# Mutating a minibinder against a NUDIX domain-containing protein

The target is a NUDIX domain-containing protein from unclassified Kitasatospora.

Target sequence: MEQAGETTVGTPPRIVVGGVLIRGGRVLAARRNAPASVAGRWEFPGGKAEPGETEAQALERELLEELGVRARALRRLSGGWAVRPGLELRFWAAELLSGEPSALEDHDELRWLGPAELDSVDWIGHDREVLPQVAELLAVAGDAQAAG

Starting binder sequence: MKKKDDGDDEKDEKYRLREEYADLSPADRPKFEYYLKKIEILEEKLKQIKEFFRKKTDSLSDEEFDKLAEEYVELFLLKRFFKYLIRKLLKKQ

This is the structural model for those sequences.
Amino acid sequence: MEQAGETTVGTPPRIVVGGVLIRGGRVLAARRNAPASVAGRWEFPGGKAEPGETEAQALERELLEELGVRARALRRLSGGWAVRPGLELRFWAAELLSGEPSALEDHDELRWLGPAELDSVDWIGHDREVLPQVAELLAVAGDAQAAG
Amino acid sequence: MKKKDDGDDEKDEKYRLREEYADLSPADRPKFEYYLKKIEILEEKLKQIKEFFRKKTDSLSDEEFDKLAEEYVELFLLKRFFKYLIRKLLKKQ
């Protein structure tokens, strides 16, 4: 079976985590301010896992560093994308526990998007590919609240 | 995606700032040095807070964590302000 994100033989890939941070039926998108090739385009915030971290730990740390918030990583979404040989992007659903997000690092704007707004911003490549799963997450959250 | 690959970029920024320092007037050089020193102090404090979160998260109450995260945000924004002051100083030339 051919797998997406094929790794280099002999060394496991380093992981980049992107956070699908959910609050109140909305997901947080962040606009990159650099480099020029991606400036003005949008992504789910995150970064590289450090040696000795789990992916969940890396995401929670990155969301603190980039947004200034406490978040809980919930579960990994399906898929994995080779950004380049030896580097694989994975996305995780996360919930906001406390704090109001601020654009602290390589971002200059933040936006909370509802399900109807997911296509309203210009997503960076692989982040766009995860949007169907994001839409599913937001729909399930809405159904659970309505069932109440 | 690769937001934390900052080795060469950070080195190049410091090199560029040193060149711009040489072009400042003698009256402006002490201001530049003060702002840069403040940035360095803030970077060390921010590094320590990040290392603390990595090592001590399970031992902090939610309230203690939130206060430290708020301090982290405040220090980060202060660092951004001093970087703005340096850029403003350099534009006067």

Every structure and effect described here is predicted, and none rests on a binding measurement.

1. The starting binder, our first parent, receives K to R at position 2 and T to L at position 57. Loop residue K2 lies against target K48, R84 and L87, while T57 has no steady contact. The mutant is expected to enhance affinity and becomes the parent. R2 forms a salt bridge with target E43, and L57 packs on target R61. Leaving the like-charged R84 and adding hydrophobic contact could both help.

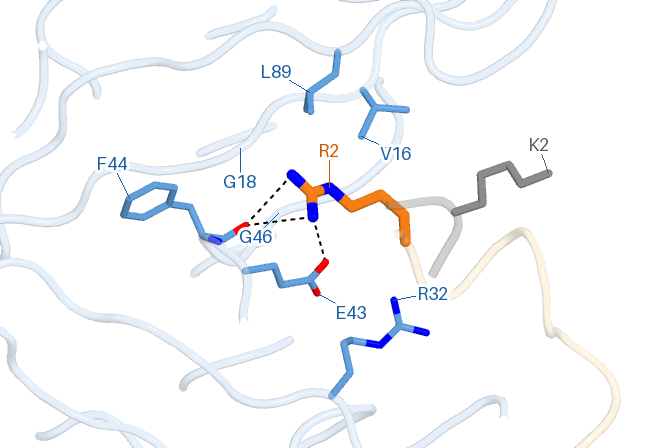
K to R at position 2 near target E43 and G46, with the old side chain gray, the new one orange and target residues blue. In every panel, a dashed line is a polar contact in that particular model; the text goes by what most predictions agree on, which may be fewer bonds.

2. This mutant combines D to E at position 9, which has no steady contact, with L to F at position 57, which rests on target R61. Predicted affinity is essentially unchanged, so the parent stays. The binder shifts, F57 meets target E60, and E9 remains unengaged. Position 57 apparently accommodates either hydrophobic residue.

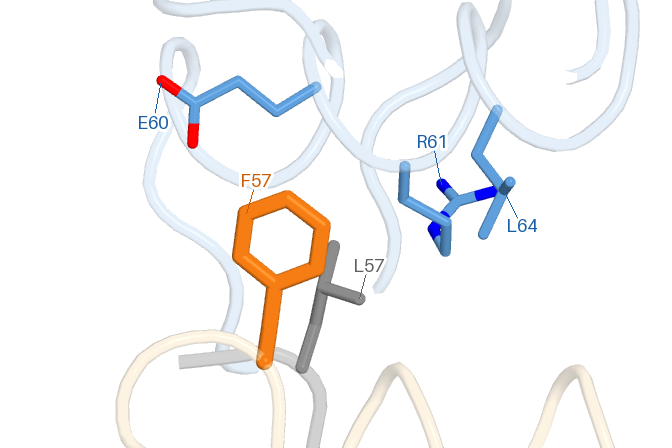
L to F at position 57, with target E60, R61 and L64.

3. Next come R to I at position 54 and L to E at position 77. R54 forms salt bridges with target E50 and E65, whereas L77 only grazes target L104. The pair is expected to reduce affinity and is dropped. No reliable pose emerges, but isoleucine cannot form those salt bridges, and glutamate may sit poorly beside a leucine.

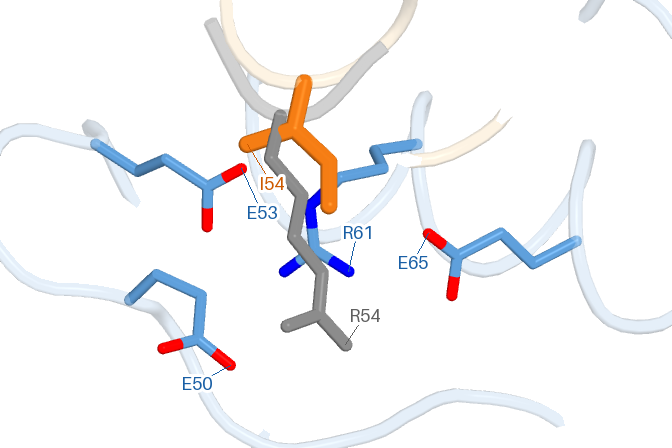
R to I at position 54, overlaid on the parent's pose near target E50, R61 and E65.

4. D to E at position 9 returns, now with K to F at position 50. D9 is unengaged, while K50 packs on target E65 and pairs with E105. A large reduction in affinity is expected, and the parent is kept. The mutant cannot be placed with confidence. Since mutant 2 tolerates E9, suspicion falls on removing the lysine from its acidic surroundings.

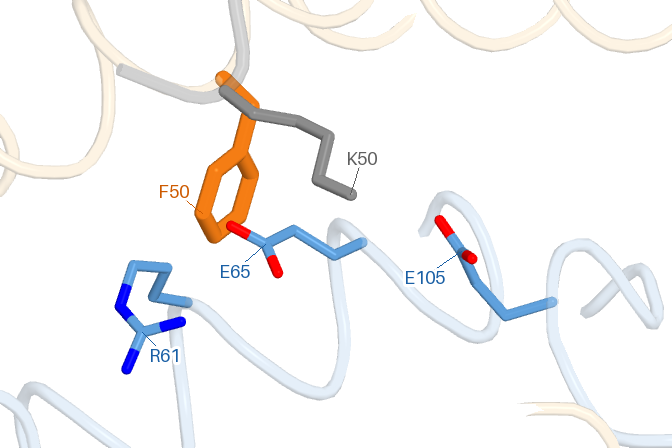
K to F at position 50, overlaid on the parent's pose near target E65 and E105.

5. Helix 3 receives F to Q at position 76 and R to K at position 80. F76 packs on target L104 and E105, and R80 hydrogen-bonds to the target's A103 backbone. Together they are expected to enhance affinity greatly, and both carry forward. K80 keeps the backbone bond, while Q76 retains L104 and gains a hydrogen bond to E105. An amide probably suits this partly charged patch better than a ring, though neither mutation is tested alone.

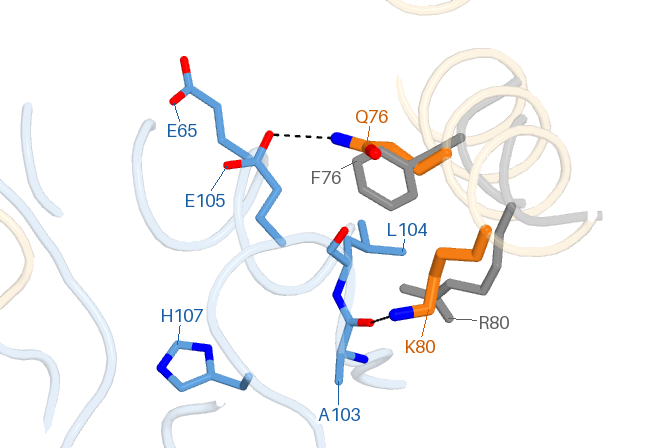
F to Q at position 76 and R to K at position 80, with target A103, L104 and E105.

6. The mutations are L to W at position 57 and D to W at position 66. L57 touches target R61 and L64, while D66 pairs with target R70 and hydrogen-bonds to S98. The mutant is expected to reduce affinity and is set aside. Both tryptophans make broad contact, but the binder shifts, losing the R70 salt bridge at position 66 and K50's bridge to target E105. Added bulk seems to displace useful interactions.

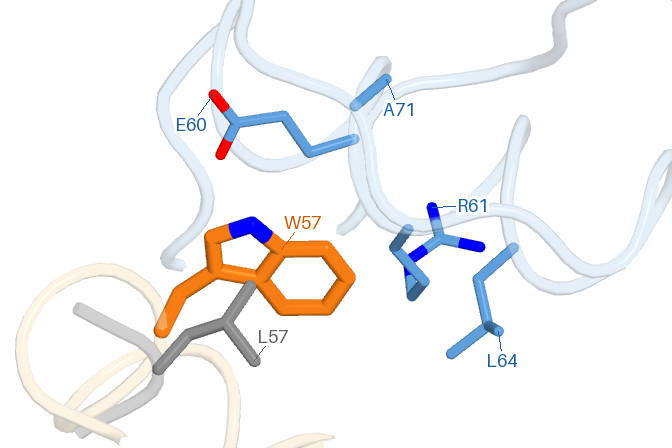
L to W at position 57 near target E60, R61 and L64, with the parent overlaid on the new pose.

7. Here R to E at position 2 accompanies V to S at position 73. R2 pairs with target E43, and V73 packs on target L104. Affinity is expected to fall sharply, so neither is retained. In the shifted pose, E2 has no steady partner, although S73 still touches L104. Charge reversal near E43 is a plausible cause, and serine also offers less hydrophobic surface.

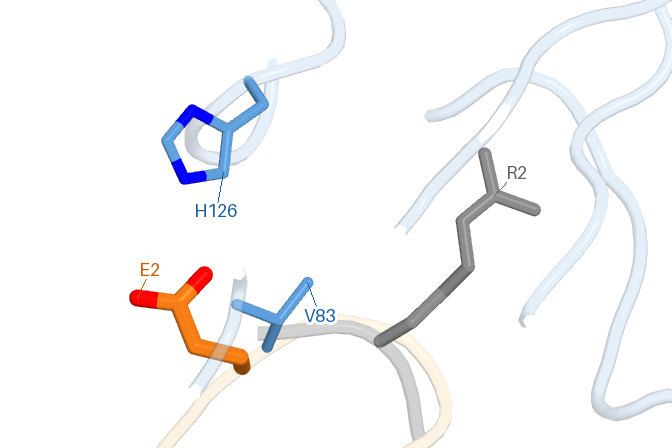
R to E at position 2 with target V83 and H126, the parent overlaid on the new pose.

8. This mutant carries K to L at position 3 and F to Y at position 65. K3 forms salt bridges with target E66 and D106, and F65 lies on target L64, V69 and R70. Enhanced affinity is expected, making this the new parent. As the pose shifts, L3 finds target V83, binder K4 takes over pairing with D106, and Y65 retains L64 and R70. The loop may gain hydrophobic contact while keeping a charge anchor.

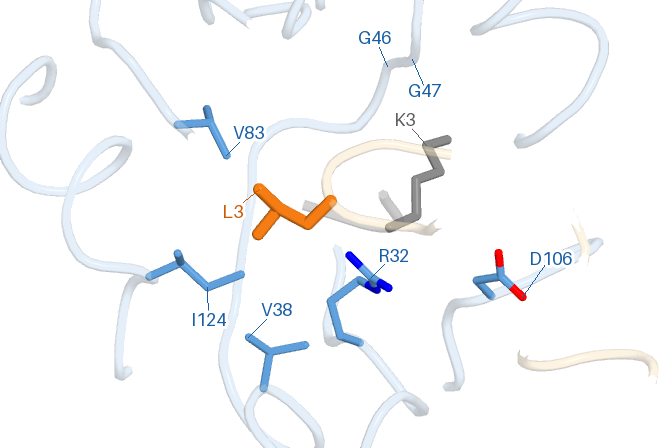
K to L at position 3, with target R32, V38, V83 and D106.

9. M to L at position 1 is paired with Q to E at position 76. M1 touches target E66, D106 and H107, while Q76 contacts target L104 and hydrogen-bonds to E105. The mutant is expected to reduce affinity severely and is discarded. Its pose is unresolved, but E76 would plausibly replace a hydrogen bond with repulsion from E105. The contribution of L1 is unknown.

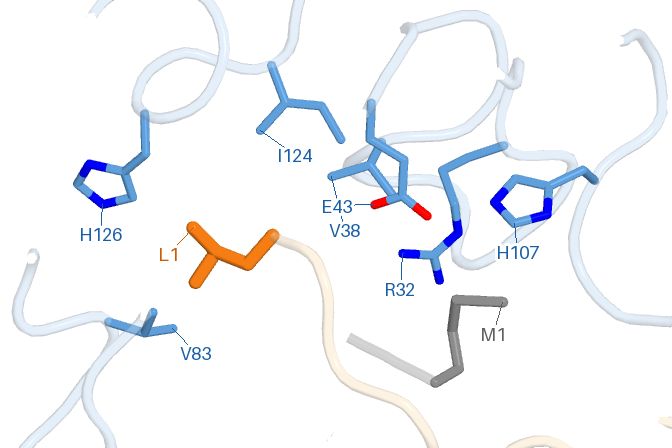
M to L at position 1, overlaid on the parent's pose near target R32, E43 and H107.

10. Helix 3 now takes A to E at position 69 and V to I at position 73. A69 brushes target L64 and G68, and V73 packs on target G68 and L104. The parent stays, because a steep loss of affinity is expected. Without a dependable pose the cause is uncertain, but both residues grow where space may be tight, and one adds charge.

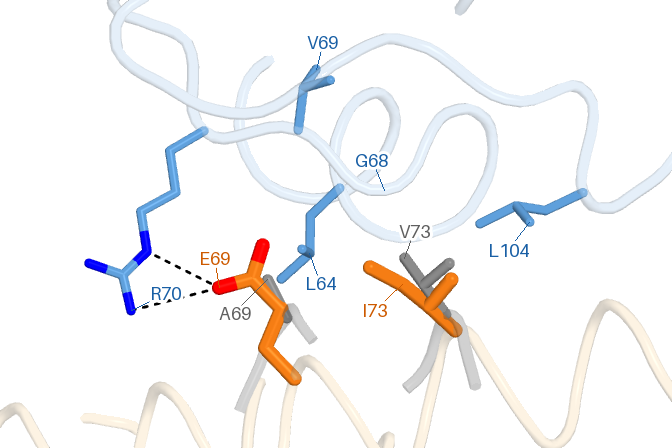
A to E at position 69 and V to I at position 73, with target L64, G68 and L104.

11. The next pair is R to D at position 54 and K to R at position 80. R54 lies against target E50 and R61, and K80 bonds to the target's A103 backbone. These mutations are expected to reduce affinity greatly and are abandoned. No convincing pose is found. Earlier parents accommodate R80, so an aspartate near target E50 is the likelier problem.

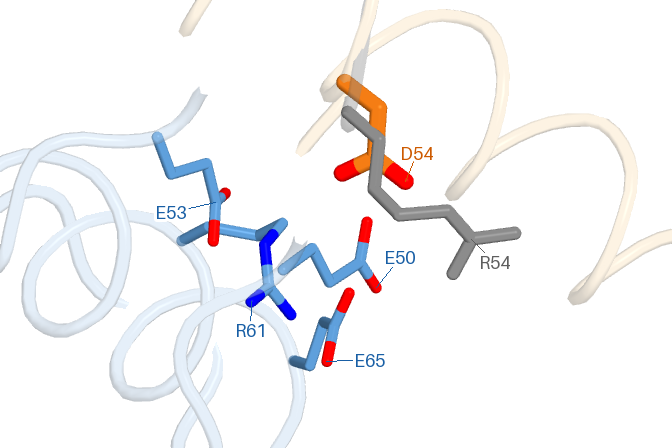
R to D at position 54, with target E50, E53, R61 and E65.

12. D to N at position 5 alters a residue without steady contacts, and K to Q at position 80 alters the partner of the target's A103 backbone. Little change in affinity is expected, and the parent remains. N5 stays free, while Q80 bonds to the backbone of both A103 and L104. Position 80 seems to need hydrogen bonding more than charge.

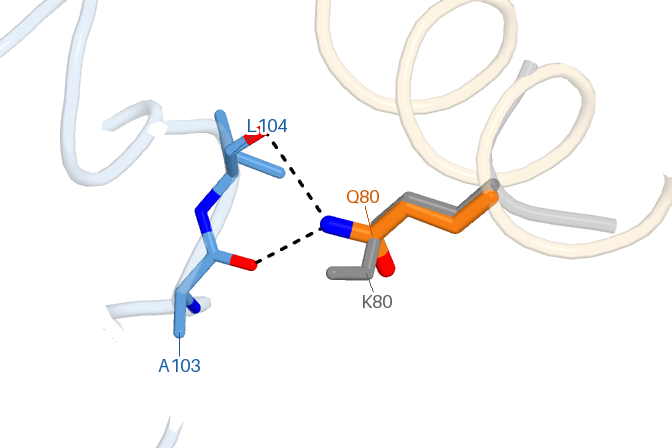
K to Q at position 80, with target A103 and L104.

13. This mutant has K to I at position 50 and Y to L at position 65. K50 contacts target E65 and pairs with E105, while Y65 covers target L64 and R70. Greatly reduced affinity is expected, so both are rejected. I50 packs on target R61, L64 and E65 but loses the salt bridge, and L65 touches only R70. Binder R2 and K4 also lose contacts. As in mutant 4, a hydrophobic residue may be a poor substitute for K50.

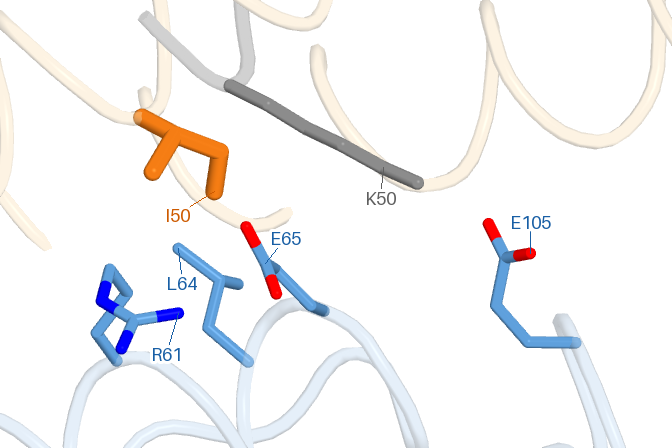
K to I at position 50, with target R61, L64, E65 and E105.

14. Now come L to E at position 3, which touches target V83, and Y to E at position 65, which touches target L64 and R70. The combination is expected to reduce affinity drastically and is not kept. Its placement is uncertain, but both mutations put charge against hydrophobic target residues, which probably costs packing.

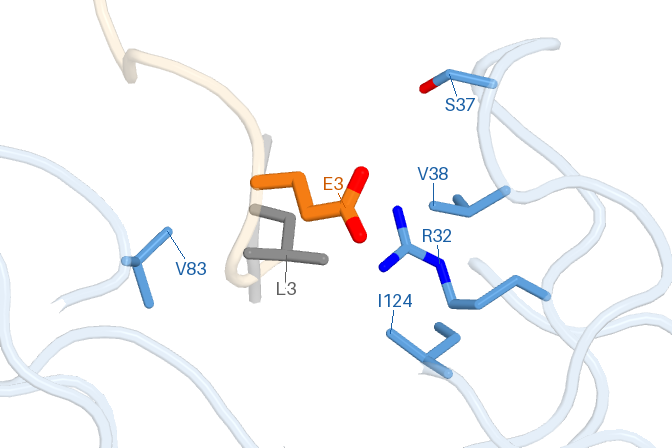
L to E at position 3, with target R32, V38 and V83.

15. The mutations are M to K at position 1 and D to F at position 58. M1 touches target E66, D106 and H107, while D58 hydrogen-bonds to target Q57 near the like-charged E60. This mutant is expected to enhance affinity and replaces the parent. K1 forms salt bridges with target E62, E65 and E105, and its backbone bonds to G46, E66 and D106. F58 packs on target Q57 and E60. Matching an acidic cluster and relieving repulsion may both contribute.

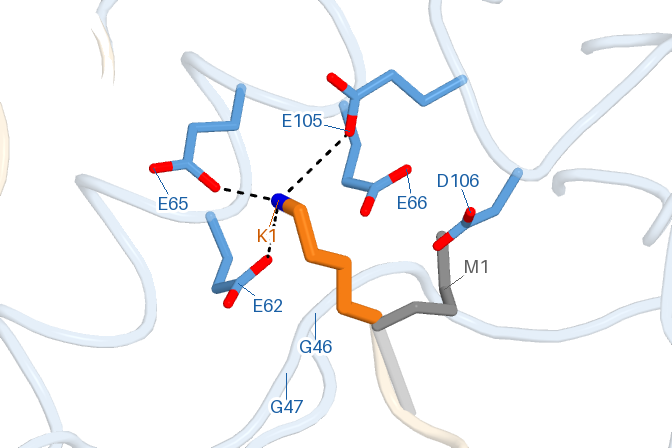
M to K at position 1, with target G46, E62, E65 and E105.

Mutant 15 is the best design overall and is expected to enhance affinity greatly over the start. It carries the mutations of mutants 1, 5, 8 and 15.

Final binder sequence: KRLKDDGDDEKDEKYRLREEYADLSPADRPKFEYYLKKIEILEEKLKQIKEFFRKKLFSLSDEEYDKLAEEYVELQLLKKFFKYLIRKLLKKQ

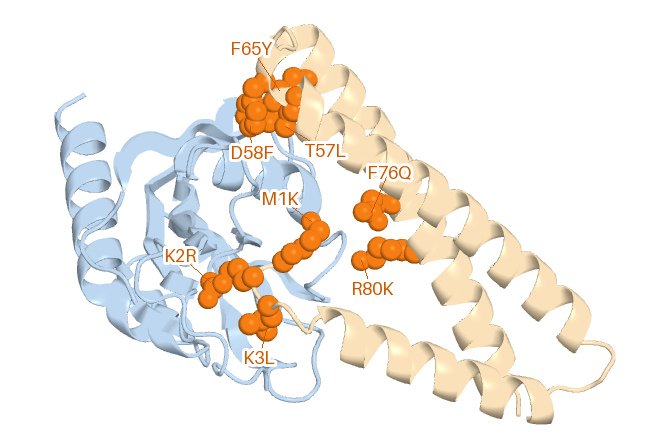
The final complex, with the target pale blue, the binder pale orange and side chains that differ from the start as orange spheres.

Because the mutations come in pairs, preferences at single positions are inferences. The predictions favor positive binder residues facing the target's acids: K1 at E62, E65 and E105, R2 at E43 and D127, K50 at E105, and R54 at E50. Binder D62 and D66 supply the opposite charge for target R70.

They also favor hydrophobic packing, with binder L3 against target R32 and V38, F53, L57 and an aromatic residue at 65 around target L64, and F58 over target Q57 and E60. Along the target's A103 to E105 loop, they favor a compact valine at binder position 73 and hydrogen-bond donors in Y72, Q76 and K or Q at 80.

The predictions disfavor mutants with acidic residues at binder positions 2, 3, 54, 65, 69 or 76, hydrophobic replacements for K50 or R54, or tryptophans at both 57 and 66.